Q: A methionine sits on a helix at the binding site of our target, small ribosomal subunit protein uS8.

The target sequence is: MSVDTLSSAMIAIRNAEMIGKERCEVMATKLVGNVLKVMKNHGYIKGYEFVKEGIRSKFVVELTGNINNCGAIRPRFSSKVTEYEKYERRYLPARDFGILIVSTTKGVMSQKEARELGLGGVLLAFVY

The starting minibinder, 63 residues long, is: MSEEERERIREFFRRPQKALFEESLENNPEFREKYGEEYAKNPGFTEEFIEERYQKLMKRYLQ

Modelled complex:
Amino acid sequence: MSVDTLSSAMIAIRNAEMIGKERCEVMATKLVGNVLKVMKNHGYIKGYEFVKEGIRSKFVVELTGNINNCGAIRPRFSSKVTEYEKYERRYLPARDFGILIVSTTKGVMSQKEARELGLGGVLLAFVY
Amino acid sequence: MSEEERERIREFFRRPQKALFEESLENNPEFREKYGEEYAKNPGFTEEFIEERYQKLMKRYLQ
Repeated sequence: MSVDTLSSAMIAIRNAEMIGKERCEVMATKLVGNVLKVMKNHGYIKGYEFVKEGIRSKFVVELTGNINNCGAIRPRFSSKVTEYEKYERRYLPARDFGILIVSTTKGVMSQKEARELGLGGVLLAFVY
Repeated sequence: MSEEERERIREFFRRPQKALFEESLENNPEFREKYGEEYAKNPGFTEEFIEERYQKLMKRYLQ
């Protein structure tokens, strides 16, 4: 059994936002860091800082209060560029509201950026 | 934006927010500490909480 660190991180952020905390801590992995970077670039968090603590490392995430809901998408569906609209309707409240975070051959980015680049990808998370 | 679109977005938003509120009361001790007493006094607090968050969401969306 393994811990799904992305799912856990998104739950921690969601819970912290629900109570208005200014920051929270999540387990640091490369994947979580890539997702946090997309969230920062879209204004859902102020930033994040890597902190090494013994054998495990964490990100300290600075929150804005701009997240109404977020979570990991399980299973990690593969999506063609033409299919992003289907997933947007499934996970987001409106067209152009919120983002899906996807893993593409060019990196982890929002579905908005992936669509502009003509890239499909693997769905990782939603944020709105 | 039409009133029909606003209502559709509201319904899409309200359902998961209500579920999250209820889950948080049950499973998030910090949420219970912050909101539990107010909820106990006024069960209508849930709808007020959701409405406040919906208005904040729509302000960002329409911006």

How does the binder meet that methionine?

A: The binder's Leu20, Phe31 and Phe49, from its first, second and third helices, gather around it, at target position 18. The second helix also covers the target's Ile19, while the other helices reach Asn68 and the loop around Pro93 and Phe97. All structures and outcomes here are computed rather than measured, with each substitution judged by how the predicted interface scores.

Q: What happens when the binder changes leucine 20 to valine and glutamate 23 to arginine?

A: This candidate scores far below the starting design. Leu20 originally rests against the target's Arg14 and Met18, and Glu23 grazes Arg14. The altered binder cannot be placed reliably. Valine may be too short, or the new arginine may repel Arg14.

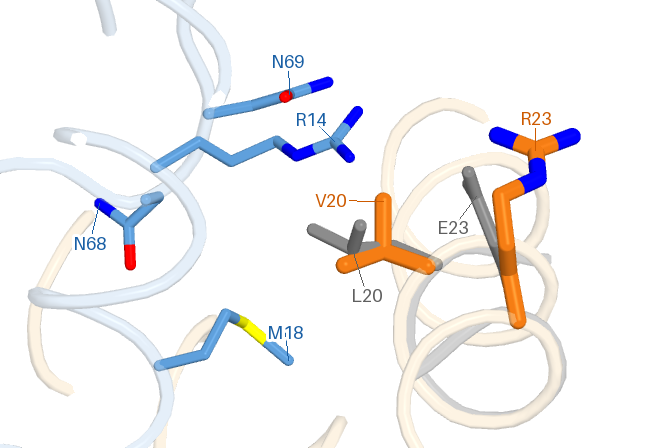
Leucine 20 to valine and glutamate 23 to arginine are laid onto the earlier pose, with old side chains gray, new ones orange and target residues, including Arg14 and Met18, blue. Each close-up shows one of several predicted models, with close polar atoms joined by dashes; some don't hold up in repeat predictions, and the text doesn't count them.

Q: What about glutamate 30 to tyrosine with arginine 60 to serine?

A: The pair makes a much poorer predicted binder than the start, with no dependable pose. Tyrosine cannot keep Glu30's salt bridge to the target's Lys21, and serine is probably too short for Arg60's hydrogen bond to the target's Asn66 backbone. Either loss could be responsible.

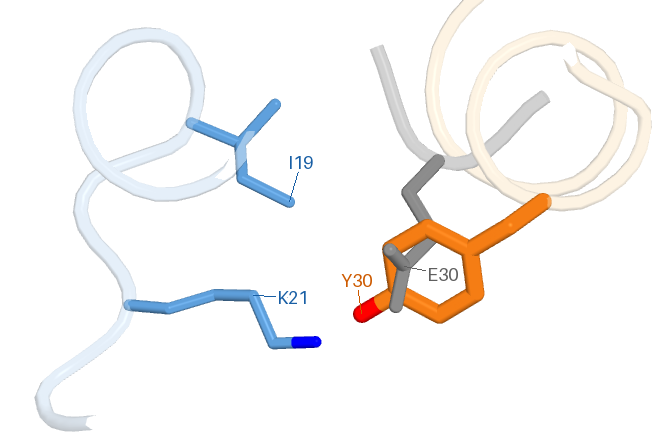
Glutamate 30 to tyrosine is overlaid on the earlier pose beside target Ile19 and Lys21.

Q: And leucine 20 to glycine alone?

A: It scores below the start, and its placement is uncertain. Glycine leaves no side chain to cover the target's Arg14 and Met18, and its flexibility may also loosen the binder's first helix.

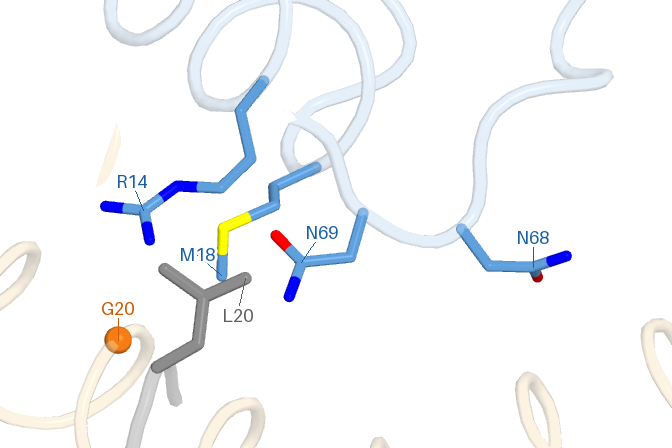
Leucine 20 to glycine appears with target Arg14, Met18, Asn68 and Asn69.

Q: Suppose we combine arginine 8 to phenylalanine, isoleucine 9 to leucine, leucine 20 to tryptophan and arginine 60 to serine?

A: That is a poorer predicted binder than the start. The substitutions disturb positions facing the target's Pro93, Ala94, Met18 and Asn66, and no clear pose emerges. Tryptophan may be too bulky for Leu20's place, but its effect cannot be separated from the others.

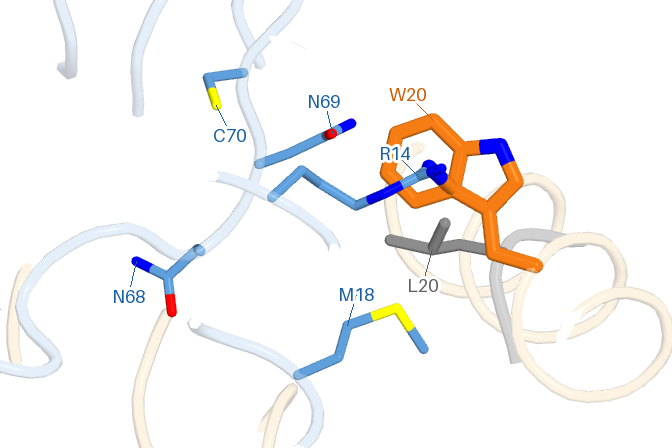
Leucine 20 to tryptophan is shown near target Arg14, Met18 and Asn68.

Q: How does phenylalanine 12 to tryptophan fare with tyrosine 35 to phenylalanine?

A: It scores far above the start and becomes the best design so far, so both substitutions carry forward. On the first helix, Trp12 keeps the old ring's contacts with target Tyr91, Leu92 and Pro93, reaches Tyr128, and hydrogen bonds to the Arg89 backbone. Binder position 35 leaves the target's Ile19 and only brushes Met18. Tryptophan's larger ring and NH donor are the likelier explanation, though neither substitution is tested alone.

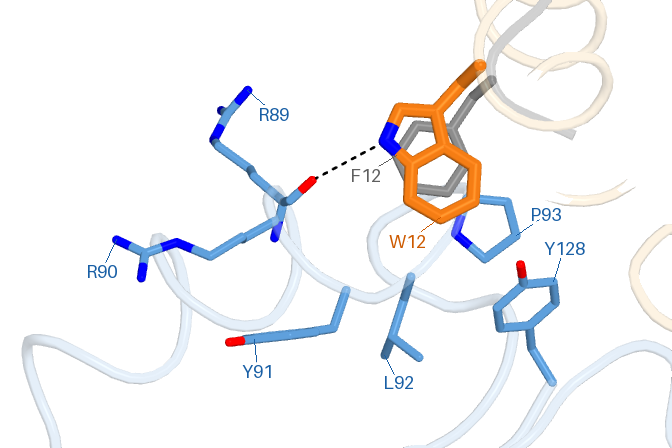
Phenylalanine 12 to tryptophan is drawn among target Arg89, Tyr91, Leu92, Pro93 and Tyr128.

Q: What comes of phenylalanine 31 to leucine plus methionine 58 to tryptophan?

A: The candidate falls far below the best design so far. Beforehand, Phe31 covers the target's Met18 and Ile19, and Met58, on the third helix, touches its Phe97. With no trustworthy new pose, both a gap at 31 and crowding at 58 are plausible.

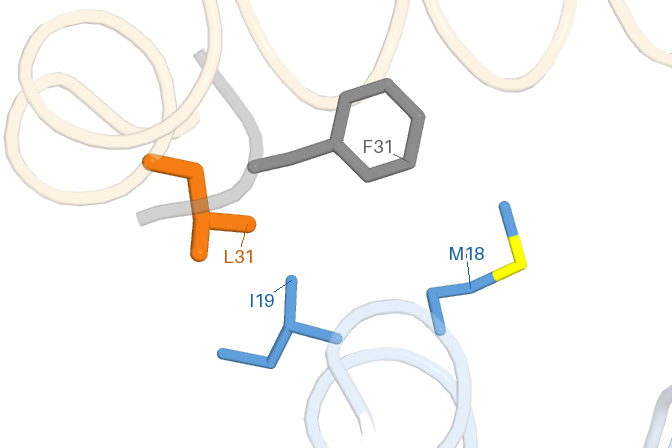
Phenylalanine 31 to leucine is superimposed on the earlier pose by target Met18 and Ile19.

Q: And tryptophan 12 to methionine with arginine 60 to valine?

A: Predicted binding is much poorer. Of the tryptophan's target partners, Met12 retains only Pro93, and Val60 gives up the target's Tyr44 and Asn66. The binder's Tyr61 also loses its hydrogen bond to Tyr44. The smaller side chains seem to leave both patches underfilled.

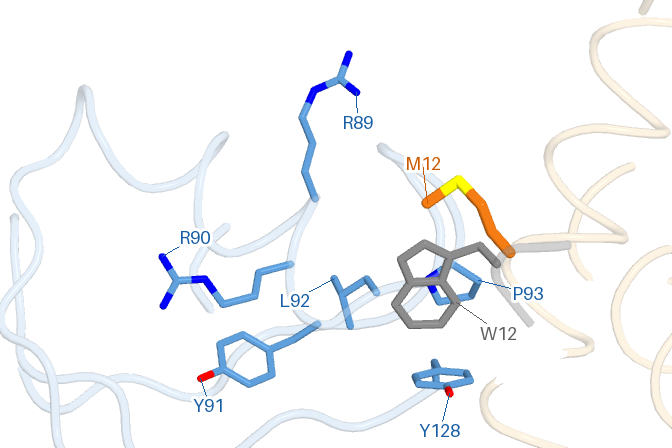
Tryptophan 12 to methionine appears with target Tyr91, Leu92, Pro93 and Tyr128.

Q: What does serine 24 to leucine do?

A: It gives a better predicted binder and is kept. Serine, on the first helix, scarcely reaches the target's Met18, whereas leucine lies against both Met18 and Asn15, probably burying more of the methionine. Elsewhere, the binder's Arg8 gains a hydrogen bond to the target's Pro93 backbone, while binder Trp12 and Lys56 lose their bonds to the target backbone.

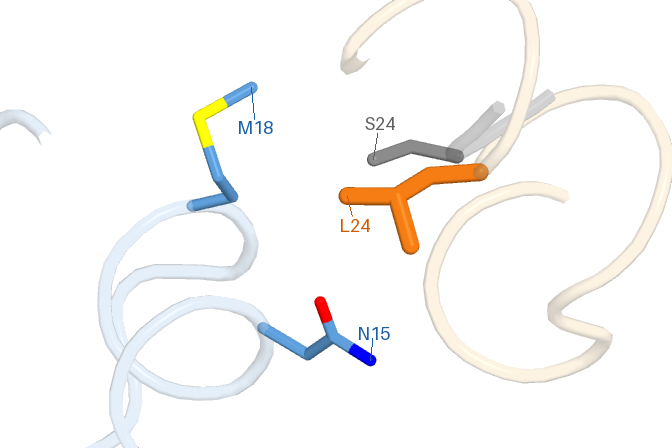
Serine 24 to leucine is shown beside target Asn15 and Met18.

Q: How about tryptophan 12 to valine, glutamate 30 to glutamine, lysine 34 to asparagine and phenylalanine 35 to leucine together?

A: They score far below the best design so far, without a reliable pose. The large ring against the target's Tyr91 and Tyr128 is gone, as is the charge that pairs with its Lys21, and the second helix's contacts with target Ile19 may suffer too. No single substitution can be blamed.

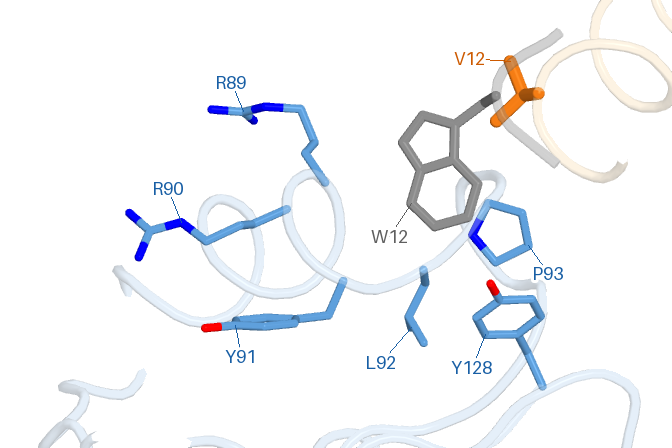
Tryptophan 12 to valine is drawn with target Tyr91, Leu92, Pro93 and Tyr128.

Q: And glutamate 5 to arginine?

A: It scores about level with the best design so far and is not kept. Glu5 has no stable partner, while Arg5 forms a salt bridge with the target's Asp96. The binder's Lys56 regains its hydrogen bond and Arg8 loses its own. A salt bridge near the binder's end may be too exposed to water to add much.

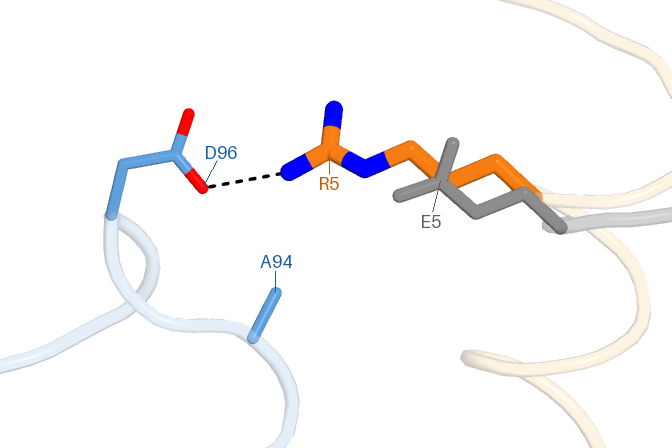
Glutamate 5 to arginine appears near target Ala94 and Asp96.

Q: What follows from arginine 60 to phenylalanine?

A: The result is a much poorer predicted binder that cannot be confidently positioned. In the best design so far, Arg60 leans on the target's Tyr44 and hydrogen bonds to its His42 backbone. Phenylalanine cannot donate that bond, which may matter in these surroundings.

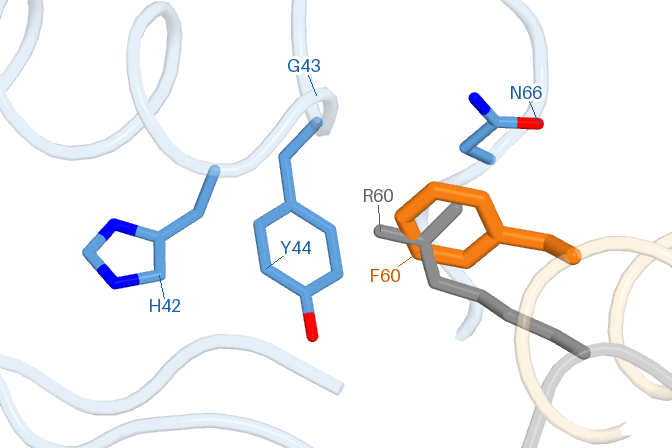
Arginine 60 to phenylalanine is shown with target His42, Gly43, Tyr44 and Asn66.

Q: Nearby, how does leucine 57 to arginine fare?

A: It scores far below the best design so far. Leu57 fits among the target's Asn68, Pro93 and Phe97. Arginine adds a hydrogen bond to target Tyr44 but leaves Pro93, and the binder's Met58 slips off Phe97. Putting a long, charged side chain into this largely nonpolar patch probably costs more than the bond returns.

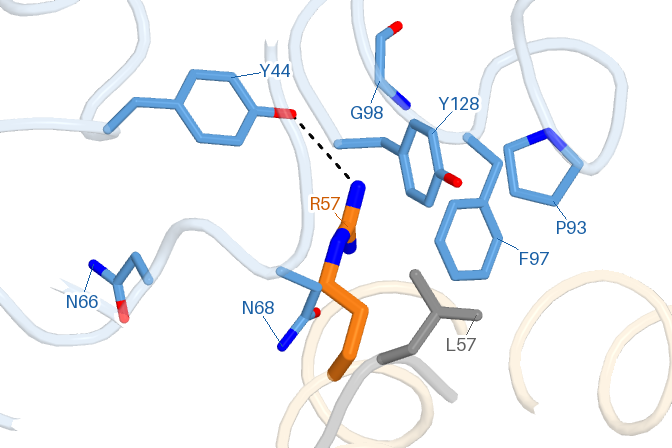
Leucine 57 to arginine is drawn among target Tyr44, Asn68, Pro93 and Phe97.

Q: What about arginine 53 to lysine, leucine 57 to alanine, tyrosine 61 to tryptophan and leucine 62 to glutamine?

A: These third-helix substitutions make a far poorer predicted binder. Lys53 lacks arginine's hydrogen bonds to the target backbone at Ile67 and Asn68, Ala57 keeps only target Phe97, and Gln62 loses that ring. Trp61 trades a hydrogen bond to the target's Tyr44 for one to its Asp96 backbone. The cost could be shared among them.

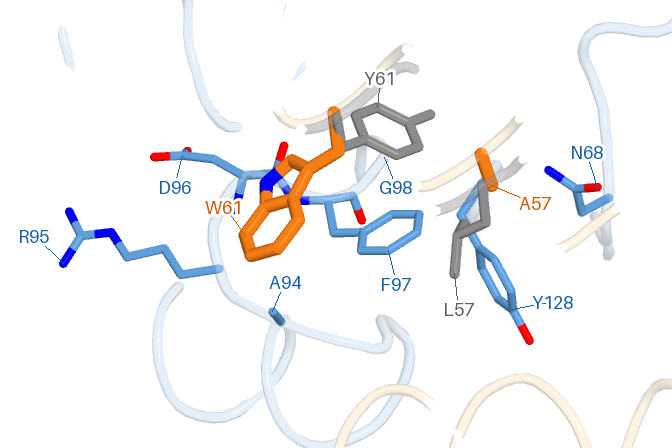
Tyrosine 61 to tryptophan and leucine 57 to alanine appear with target Asn68, Ala94, Asp96 and Phe97.

Q: And phenylalanine 31 to leucine by itself?

A: Alone, it scores far below the best design so far, and the pose is unresolved. Leucine is still hydrophobic, so the target's Met18 and Ile19 appear to favor the reach or flat face of the ring.

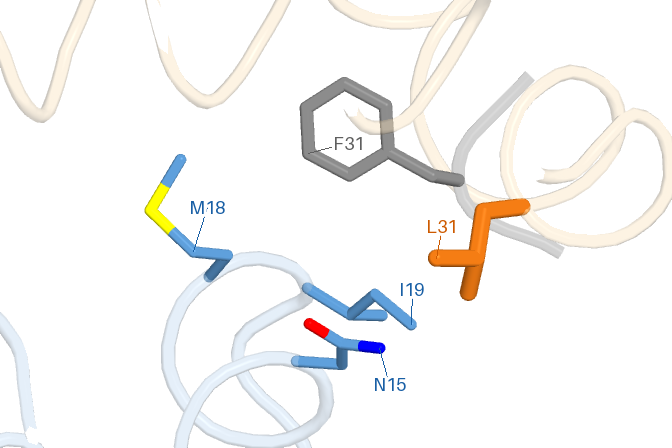
Phenylalanine 31 to leucine is laid onto the earlier pose near target Asn15, Met18 and Ile19.

Q: What happens with lysine 34 to tyrosine?

A: This candidate is a much poorer predicted binder, with no settled placement. Lys34, on the second helix, hydrogen bonds to the backbone of the target's Ile19. A rigid tyrosine may be unable to bring its hydroxyl to where the flexible lysine reaches.

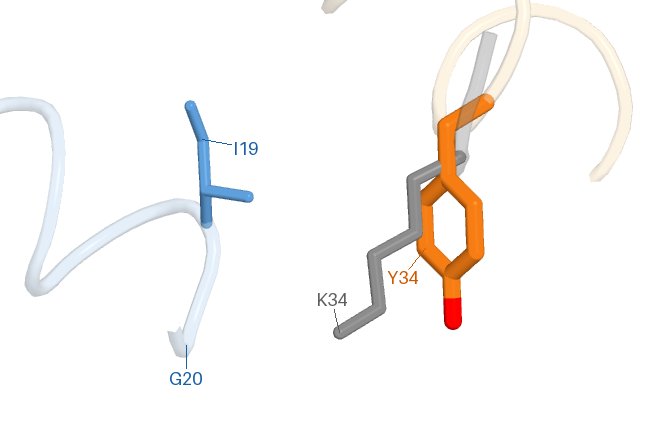
Lysine 34 to tyrosine is overlaid on the earlier pose beside target Ile19 and Gly20.

Q: And isoleucine 9 to phenylalanine?

A: It lands far below the best design so far. Ile9 sits against the target's Ala94 and Phe97, but the ring meets Pro93 instead, and the binder's Phe13 loses target Tyr128. The third helix gains hydrogen bonds to the target backbone, which apparently cannot make up for the disturbed packing.

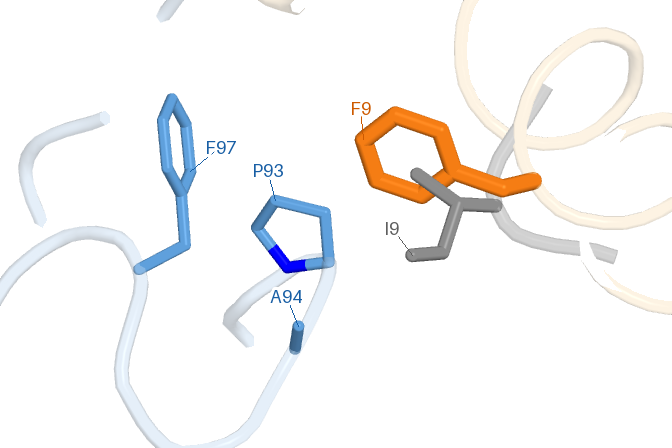
Isoleucine 9 to phenylalanine is shown with target Pro93, Ala94 and Phe97.

Q: How do arginine 53 to lysine and methionine 58 to isoleucine do together?

A: Predicted binding is far poorer. Lys53 still touches the target's Met18 but again misses the backbone of Ile67 and Asn68, while Ile58 loses target Phe97. Arginine's forked donor group and methionine's reach may both matter, though the pair does not separate them.

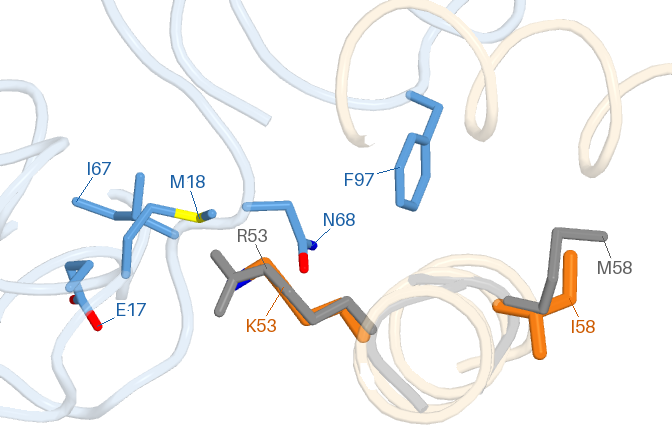
Arginine 53 to lysine and methionine 58 to isoleucine are drawn with target Met18, Ile67, Asn68 and Phe97.

Q: What about phenylalanine 21 to serine?

A: It scores far below the best design so far. Its own contacts do not explain this, since either residue only skims the target's Met18. The binder's Glu30 loses packing against target Ile19 and Lys21, so the ring might help hold the second helix in position.

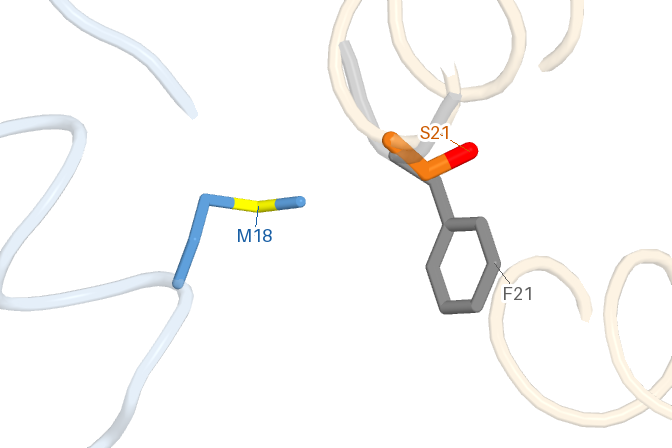
Phenylalanine 21 to serine appears beside target Met18.

Q: Suppose we combine glutamate 5 to arginine, glutamine 17 to methionine, leucine 57 to methionine and arginine 60 to phenylalanine?

A: That candidate scores above the best design so far, and all four are kept. Met17 exchanges glutamine's hydrogen bond to the target's Asn68 backbone for packing against Asn68 and Met18. Phe60 lies on target Tyr44 and Asn66, Met57 retains only Phe97, and Arg5 grazes Ala94. The binder's Arg53 now bonds to the target backbone at Glu17 and Met18, and Lys56 at Gly65. Since Arg5 alone is neutral and Phe60 alone scores far lower, the gain presumably depends on one or both new methionines, or on the combination.

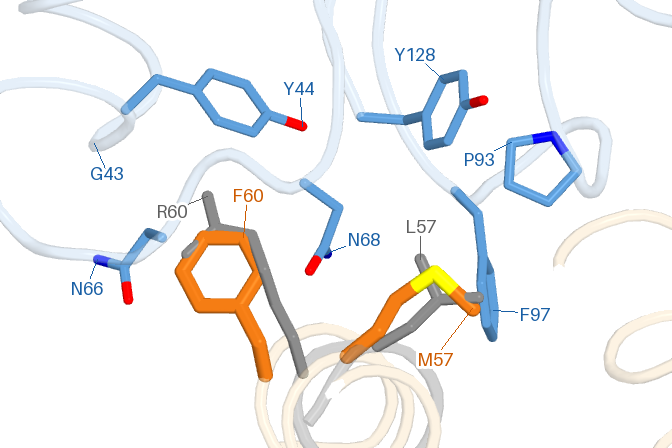
Arginine 60 to phenylalanine and leucine 57 to methionine are shown with target Tyr44, Asn66, Asn68 and Phe97.

Q: Which design comes out best overall?

A: That one, a far better predicted binder than the start. It carries Arg5, Trp12, Met17, Leu24, Phe35, Met57 and Phe60.

Its sequence is: MSEERRERIREWFRRPMKALFEELLENNPEFREKFGEEYAKNPGFTEEFIEERYQKMMKFYLQ

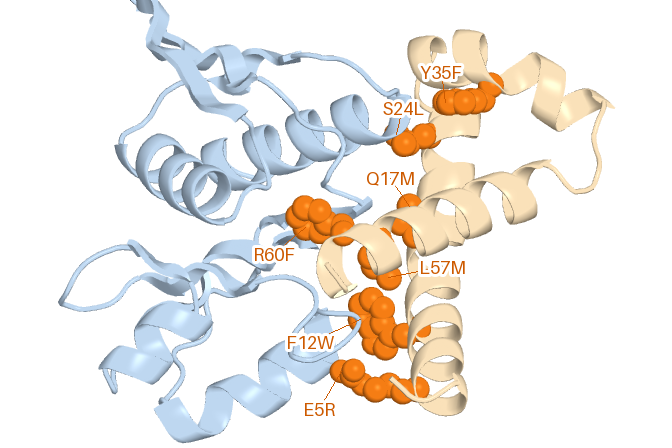
The whole final complex shows the target in pale blue and the binder in pale orange, with side chains that differ from the start as orange spheres.

Q: So what does this target want from a binder?

A: The predictions favor a hydrophobic enclosure for the target's Met18, built from binder Met17, Leu20, Leu24, Phe31 and Phe49. Single substitutions support leucine at 20 and 24 and the aromatic ring at 31. Along the target's stretch from Tyr91 to Phe97, they favor a broad tryptophan at binder position 12, a compact isoleucine at 9 and nonpolar residues at 57 and 58.

Around these patches, the favored designs keep binder Glu30 opposite the target's Lys21, Tyr61 against its Tyr44, and the long donors Lys34 and Arg53 aimed at its backbone. Binder position 60 depends on context, with phenylalanine accepted only alongside other substitutions.

The predictions discourage shrinking the side chains around the target's Met18, even the binder's barely engaged Phe21, as well as placing phenylalanine at 9, tyrosine at 34 or arginine at 57. An added hydrogen bond or salt bridge does not by itself make a better predicted binder, especially when packing is lost along the way.